A tryptophan, set between a tyrosine and an isoleucine near the end of the chain, is the most distinctive residue of this largely helical site. It belongs to the target, a YdaS/YdaT antitoxin of a toxin-antitoxin system from Comamonadaceae. The binder is a nanobody, with three variable loops, CDR1, CDR2 and CDR3, on a conserved framework.

The target sequence, which may be one domain of the protein: MTTATTEDDKASMKDVAIKAIKLLGGPVEAQRKVQAPTYQSVQSWASNGVPPRYCIRVSELTGIRLDELRPNDWDRYWIAPSAAQPKEASNV

The starting nanobody: QVQLVESGGGLVQAGGSLRLSCAASGYSVSKLFIGWFRQAPGKEREGVAAMTGIAGQALYADSVKGRFTISRDKGKNTVYLQMDSLKPEDTATYYCAAIEITSGSGRYQHWGQGTQVTVSS

In silico complex, binder last:
Amino acid sequence: MTTATTEDDKASMKDVAIKAIKLLGGPVEAQRKVQAPTYQSVQSWASNGVPPRYCIRVSELTGIRLDELRPNDWDRYWIAPSAAQPKEASNV
Amino acid sequence: QVQLVESGGGLVQAGGSLRLSCAASGYSVSKLFIGWFRQAPGKEREGVAAMTGIAGQALYADSVKGRFTISRDKGKNTVYLQMDSLKPEDTATYYCAAIEITSGSGRYQHWGQGTQVTVSS
């Protein structure tokens, strides 16, 4: 049985986010280290998981794997991103 | 100031193998999240493989799983893409790209010039 429910994944993400915030030194220190807009936004990770845009830096600073931080969708944000081509002559 | 230089591209027959290198300078590869991307003429650039910094987790697009392997050599400050069982549809310009882990950005900031891979049938 390898199929996780949404509730199991949410619980795992919350627990991992709490662990990550603690390893980073609490919400204020975590805000500084990942350059989040407020420490309150970091506090919300305990309810919502670490947002995708912060996962790489959190993983580097804490050692937590990306698939632990976001079990359901970690590969959708980092391996097949929609990226702008490097075009020197690009217009608006 | 991070510079990335790809090498190892070339012409190969279907079923063959190539190993691409992405040599980084100006920053340690252990502080970079490195991804490989490819772009065929007339197509959008697409992600192929990526590797996390400290955790060392490898990530692959479904189209290359089991055929491509990403790895790194910290001593040479280089990331590799071993490409096996190549198919004509793998023909593209391959780019390495990097995210500086300390930047707070989740988007690739640095790109190499590209190396051409051509797989003939």

Residues are numbered sequentially along each chain, not by an antibody scheme. Every structure and outcome here is a computed view of the interface, and none comes from an experiment. Each mutant is compared with its parent, the best design up to that point.

The first mutant carries Gly106Thr in CDR3. The glycine has no contacts to report, because the starting nanobody cannot be placed reliably on the target. The substitution is predicted to improve binding and is kept. Thr106 rests against the target's Pro52, Arg53 and Tyr77. A small branched side chain probably supplies packing that glycine cannot, and it may also stiffen the loop.

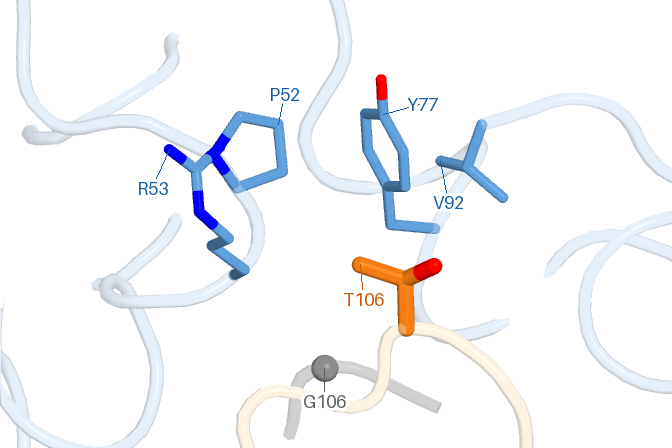
Gly106Thr, with the old residue in gray, the new in orange, and the target's Pro52, Arg53, Tyr77 and Val92 in blue. Here and below, any dashes link polar atoms that lie close in one sampled model; only those that persist from model to model count as bonds in the text.

Phe33Leu in CDR1 comes together with Thr106Trp. Phe33 lies against the target's Ile56, Leu66 and Trp78, and Thr106 against its Pro52, Arg53 and Tyr77. The pair is predicted to impair binding, so the parent stays. Leu33 reaches only Ile56, Trp106 loses Pro52, and the binder's Thr102 comes away from target Arg57. Leucine may be too small for its hydrophobic patch, or tryptophan too large for its niche.

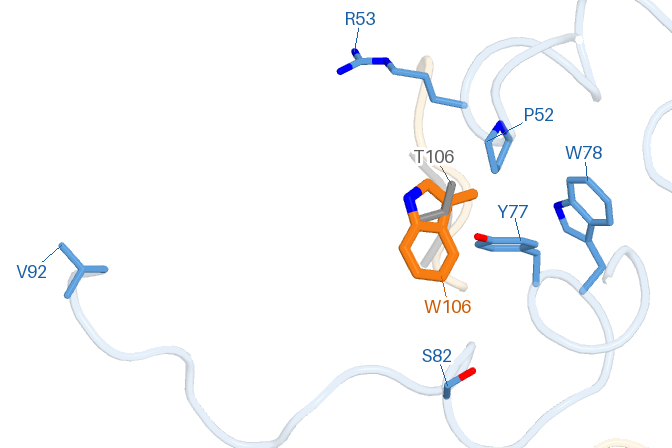
Thr106Trp among the target's Pro52, Arg53, Tyr77 and Trp78.

Tyr108Asp replaces a CDR3 tyrosine that leans on the target's Trp78 and hydrogen-bonds to its backbone. Predicted binding is impaired, and the tyrosine is retained. The mutant has no dependable placement, plausibly because a short, charged aspartate offers neither the ring's surface nor its reach.

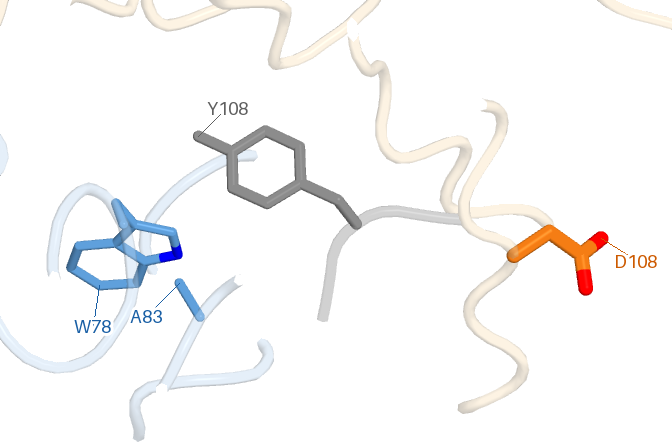
Tyr108Asp laid onto the parent's pose, beside the target's Trp78 and Ala83.

In CDR2, Ala58Ser adds a hydroxyl to a residue that only grazes the target's Arg65. Binding is predicted to be essentially unchanged, and alanine stays. Serine makes the same glancing contact, and its hydroxyl apparently finds no partner.

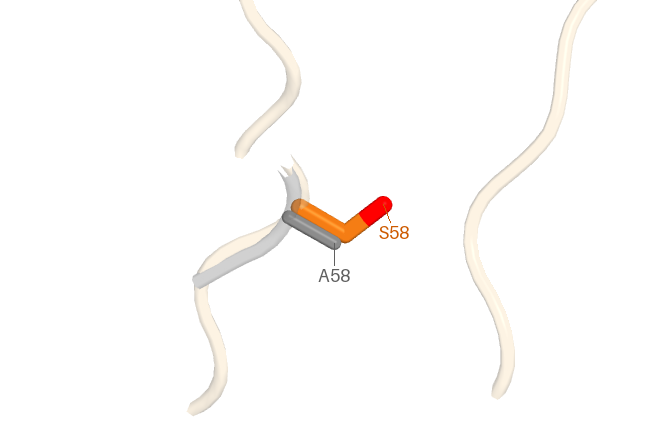
Ala58Ser, with no target residue near enough to draw.

The next mutant combines Phe33Trp, Gly104Asp and Arg107Tyr. In the parent, Phe33 covers the target's Ile56, Leu66 and Trp78, Gly104 brushes its Arg53, and Arg107 lies against its Ser90. A severe impairment of binding is predicted, and the set is dropped. No clear binding arrangement emerges. Tryptophan might crowd the hydrophobic patch, but its effect cannot be separated from those of the two CDR3 changes.

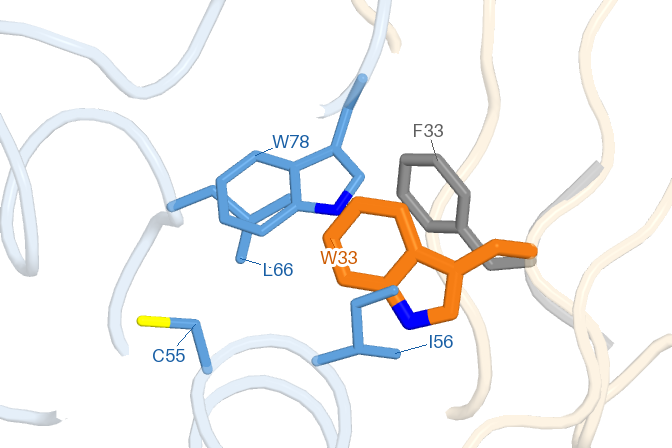
Phe33Trp superimposed on the parent's pose, with the target's Cys55, Ile56, Leu66 and Trp78.

Thr52Arg and Ile101His alter two binder residues near the target's Glu60. Thr52 lightly touches that glutamate and target Leu66, while Ile101 presses on the glutamate and target Ile56. Together they are predicted to impair binding, and neither is kept. The nanobody's position becomes uncertain. Arginine beside glutamate suggests a salt bridge, yet there may be too little room here for the larger side chains.

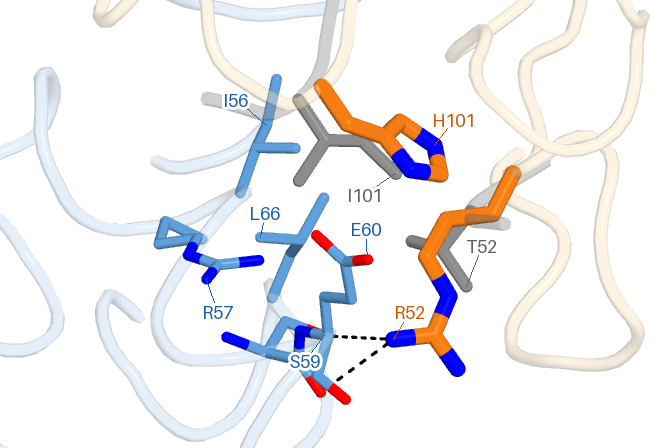
Ile101His and Thr52Arg near the target's Ile56, Arg57, Ser59, Glu60 and Leu66.

Ala50Glu, Thr52Leu and Ile54Leu all fall in CDR2. Ala50 skims the target's Trp78 and Ile79, Thr52 skims its Glu60 and Leu66, and Ile54 meets Glu60 through packing and a hydrogen bond from the binder's backbone. This mutant is predicted to impair binding greatly and is set aside. It yields no trustworthy complex. A charge placed beside hydrophobic residues is one possible cause, and added bulk at position 52 is another.

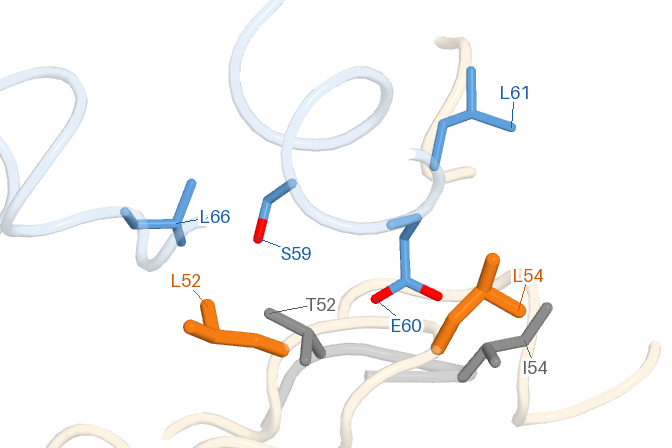
Ile54Leu and Thr52Leu laid onto the parent's pose, with the target's Ser59, Glu60, Leu61 and Leu66.

Another mutant joins Ala55Glu, Ile101Met and Tyr108Phe. Ala55 sits at the edge of the target's Glu60, Ile101 contacts its Ile56 and Glu60, and Tyr108 holds its Trp78. The prediction is for impaired binding, so the parent stands. The new contacts cannot be read with confidence. Phenylalanine lacks tyrosine's hydrogen-bonding hydroxyl and Glu55 could repel Glu60, though methionine may also contribute.

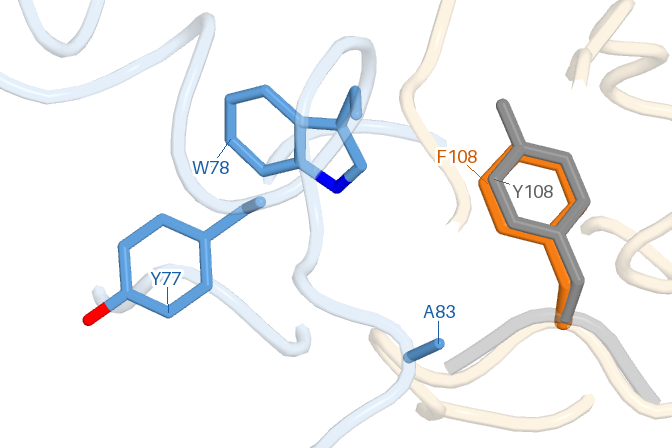
Tyr108Phe beside the target's Tyr77, Trp78 and Ala83.

Thr102Leu changes a CDR3 residue that lies against the target's Arg57. The effect on predicted binding is negligible, and the substitution is not carried forward. Leu102 keeps the packing and bonds to Arg57 through its own backbone, while the backbone of binder Ala58 gains a hydrogen bond to target Arg65. The contacts do not explain why these additions bring no benefit.

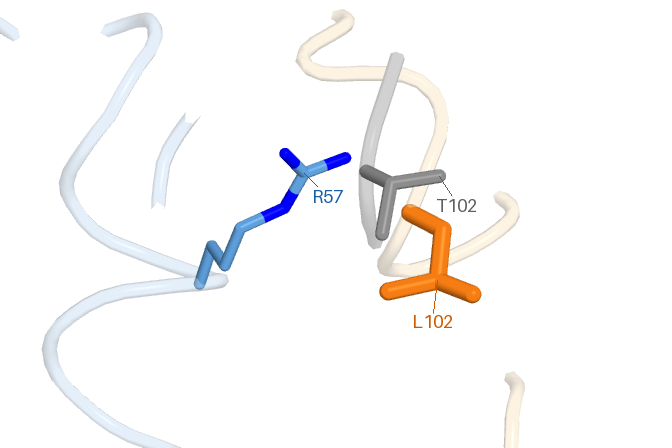
Thr102Leu next to the target's Arg57.

Ile101Val and Thr106Asn are made together. The isoleucine touches the target's Ile56 and Glu60, and the threonine its Pro52, Arg53 and Tyr77. The combination is predicted to impair binding and is discarded. The mutant settles into no well-defined pose. Asparagine, more polar and without threonine's methyl group, may suit the proline and tyrosine rings poorly, but neither change is tested alone.

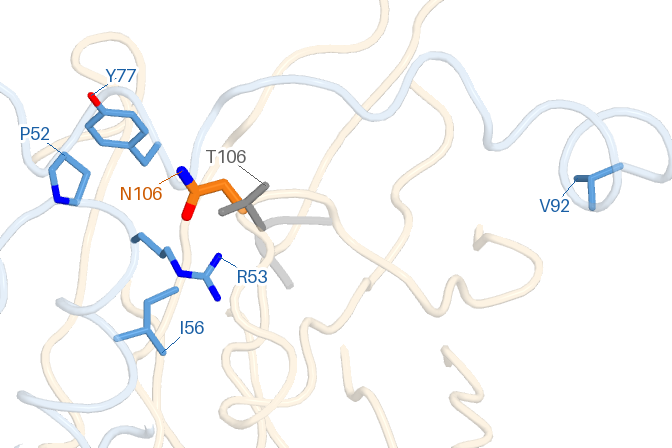
Thr106Asn among the target's Pro52, Arg53, Ile56 and Tyr77.

Thr52Asp accompanies Tyr108Met, replacing a light contact with the target's Glu60 and Leu66 and the ring that engages its Trp78. Binding is predicted to be strongly impaired, and the parent is unchanged. With no reliable pose to inspect, chemistry suggests two causes: aspartate brings a like charge toward Glu60, and methionine cannot reproduce the tyrosine's hydrogen bond.

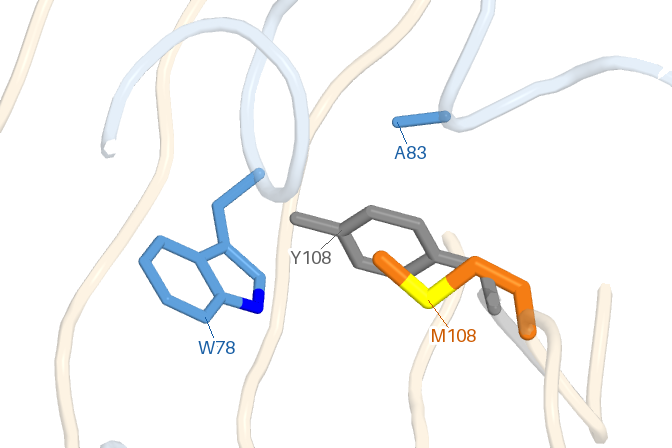
Tyr108Met overlaid on the parent's pose, with the target's Trp78 and Ala83.

Ile101Val is next paired with Gly104Asn. In the parent, Ile101 meets the target's Ile56 and Glu60, and Gly104 scarcely reaches its Arg53. This pair is predicted to improve binding greatly, and the mutant becomes the parent. Val101 keeps the isoleucine's partners and adds target Arg57. Asn104 rests on the target's Tyr54 and hydrogen-bonds to its Arg57 and to the backbone of its Val34. The backbones of binder Ala58 and Thr102 also gain bonds to target Arg65 and Arg57, respectively. The amide's polar network is an attractive explanation, although the gain belongs to the pair.

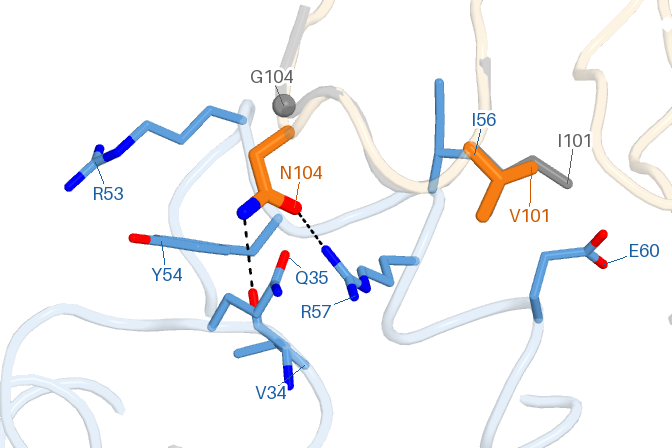
Ile101Val and Gly104Asn with the target's Val34, Arg53, Tyr54, Ile56, Arg57 and Glu60.

On this parent, Phe33Leu is combined with the reversion Val101Ile. Phe33 spans the target's Ile56, Leu66 and Trp78, and Val101 its Ile56, Arg57 and Glu60. Predicted binding is sharply impaired, so both are rejected. Leu33 again touches only Ile56, and target Arg57 loses both its packing with position 101 and its hydrogen bond to Asn104. Binder Thr52 gains packing against Leu66, evidently too little to compensate. The hydrophobic patch and the polar network seem to suffer together.

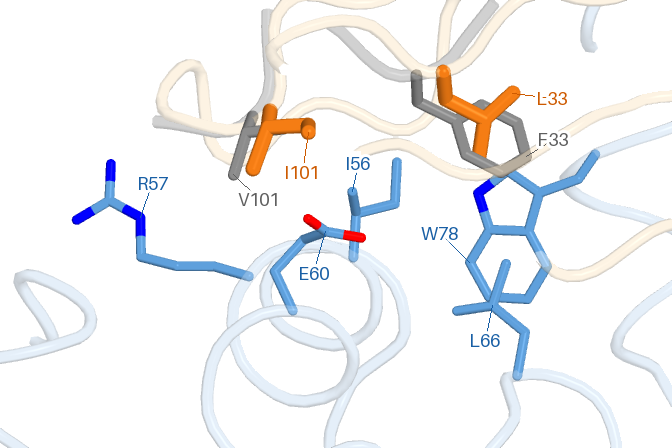
Val101Ile and Phe33Leu with the target's Ile56, Arg57, Glu60, Leu66 and Trp78.

Ile54Gln comes with Tyr108Ala. Ile54 bonds through its backbone to the target's Glu60, while Tyr108 bonds to the backbone of target Trp78 and packs against both that residue and Ala83. The mutant is predicted to impair binding severely and is not kept. The nanobody shifts on the target. Gln54 preserves the backbone bond and touches target Glu60 and Gly63, but Ala108 makes no lasting contact.

Elsewhere, binder Phe33 loses target Leu66, and binder Ala55 and Gln57 trade their hydrogen bonds to target Glu60 and Ser59 for packing against its Arg65 and Leu66. A salt bridge appears between binder Lys65 and target Asp75. Removing the tyrosine may release an anchor, leaving an arrangement whose new contacts do not repay the loss.

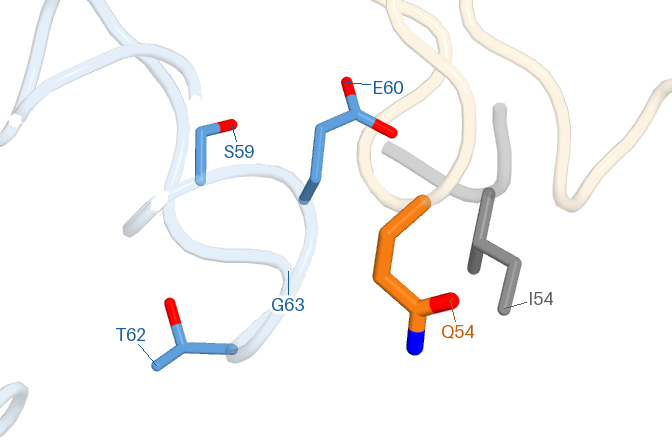
Ile54Gln, with the parent laid onto the mutant's pose, near the target's Ser59, Glu60, Thr62 and Gly63.

Ile54Leu, alone this time, alters the residue whose backbone bonds to the target's Glu60. It leaves predicted binding about the same, and isoleucine remains. Leucine makes the same bond, as expected of a main-chain interaction. This hints that the earlier loss with Ala50Glu and Thr52Leu owes more to those companions, though the parent differs.

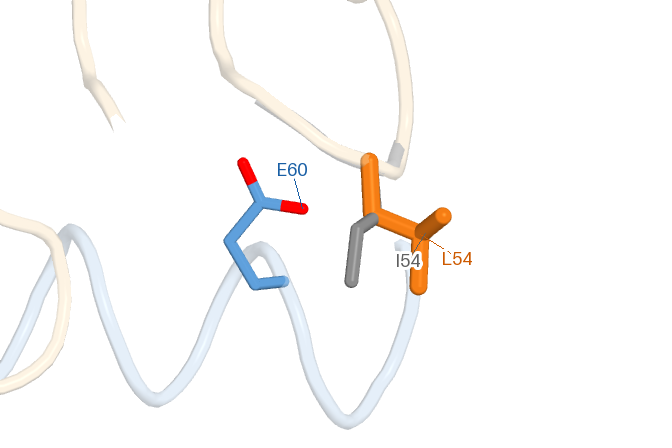
Ile54Leu beside the target's Glu60.

Ser30Asp, Leu59His and Tyr108Gly change one residue in each loop. Ser30 has no consistent partner, Leu59 lies on the target's Leu66 and Trp74, and Tyr108 engages its Trp78 and Ala83. A large impairment of binding is predicted, and the parent is retained. No credible pose is found. Glycine removes the tyrosine's side chain entirely and histidine puts a polar ring on a hydrophobic surface, so either could be responsible.

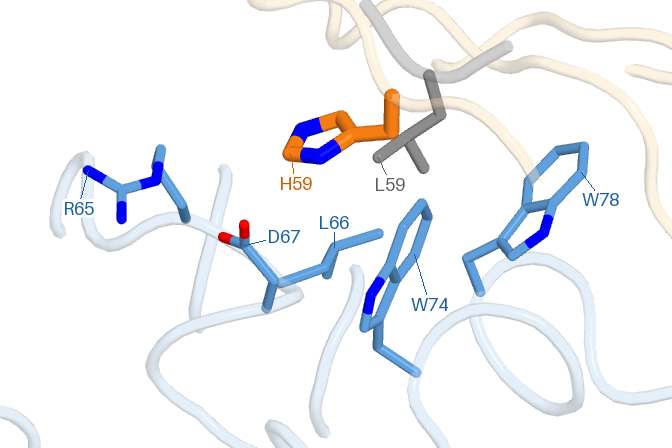
Leu59His among the target's Arg65, Leu66, Asp67, Trp74 and Trp78.

Ala55Thr is combined with Thr102Glu and Ser103Leu. The backbone of Ala55 bonds to the target's Glu60, Thr102 meets its Arg57 through packing and a backbone bond, and Ser103 has no stable contact. The set is predicted to improve binding and is adopted. Thr55 keeps the backbone bond and adds a side-chain hydrogen bond and packing with Glu60. Glu102 retains only the backbone bond to Arg57, which Leu103 just brushes. Binder Ile54 now packs against Glu60, while Val101 ceases to. A fuller hold on Glu60 may explain the gain, as may a negative charge near Arg57, but no substitution is isolated.

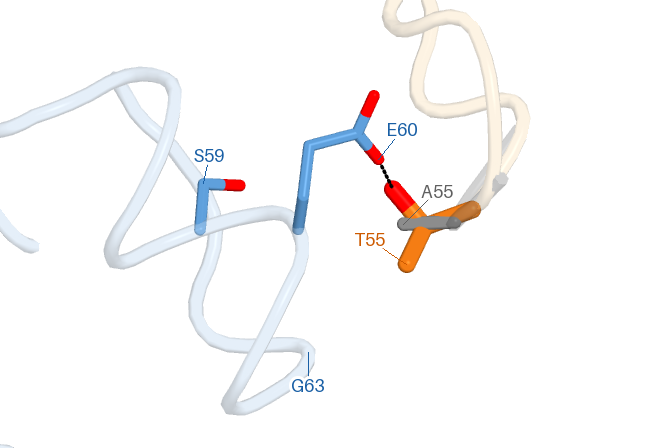
Ala55Thr with the target's Ser59, Glu60 and Gly63.

This last mutant is the best design overall and is predicted to bind far better than the start. It carries Ala55Thr, Ile101Val, Thr102Glu, Ser103Leu, Gly104Asn and Gly106Thr, and its interface is modelled with confidence.

Its sequence: QVQLVESGGGLVQAGGSLRLSCAASGYSVSKLFIGWFRQAPGKEREGVAAMTGITGQALYADSVKGRFTISRDKGKNTVYLQMDSLKPEDTATYYCAAIEVELNSTRYQHWGQGTQVTVSS

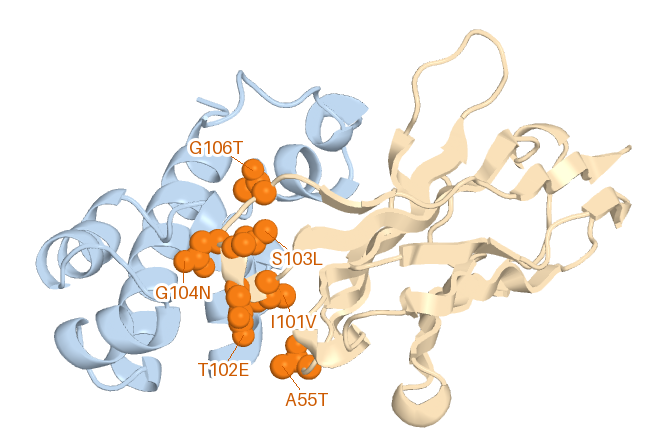
The whole final complex, with the target pale blue, the binder pale orange, and the side chains that differ from the start as orange spheres.

The predictions favor a binder that covers the target's hydrophobic residues and surrounds them with hydrogen bonds. Phenylalanine at binder position 33 spans the target's Ile56, Leu66 and Trp78, supported by binder Leu59 on Leu66 and Trp74 and by binder Ile99 and Val101 on Ile56. In CDR3 they favor a compact threonine at 106 against the target's Pro52 and Tyr77, an asparagine at 104 reaching its Val34, Tyr54 and Arg57, and a tyrosine at 108 bonding to the backbone of its Trp78. In CDR2, the backbone of residues 53 to 55 cradles the target's Glu60, flanked by small threonines at 52 and 55, while binder Gln57 bonds to the target's Ser59 and the backbone of its Ile64 and Leu66. The framework extends the interface, with Gly47 bonding to target Ile79 and Trp111 resting on target Ala84.

Modest changes at binder positions 54, 58 and 102 are tolerated. The predictions disfavor every mutant that replaces Tyr108, resizes Phe33, puts bulk or charge at 52, or exchanges Thr106 for a larger side chain, although of these only Tyr108Asp is tested alone. They point toward keeping the binder's Phe33 and Tyr108, keeping acidic side chains away from the target's Glu60 and Trp78, and filling the remaining gaps with small side chains that can both pack and hydrogen-bond.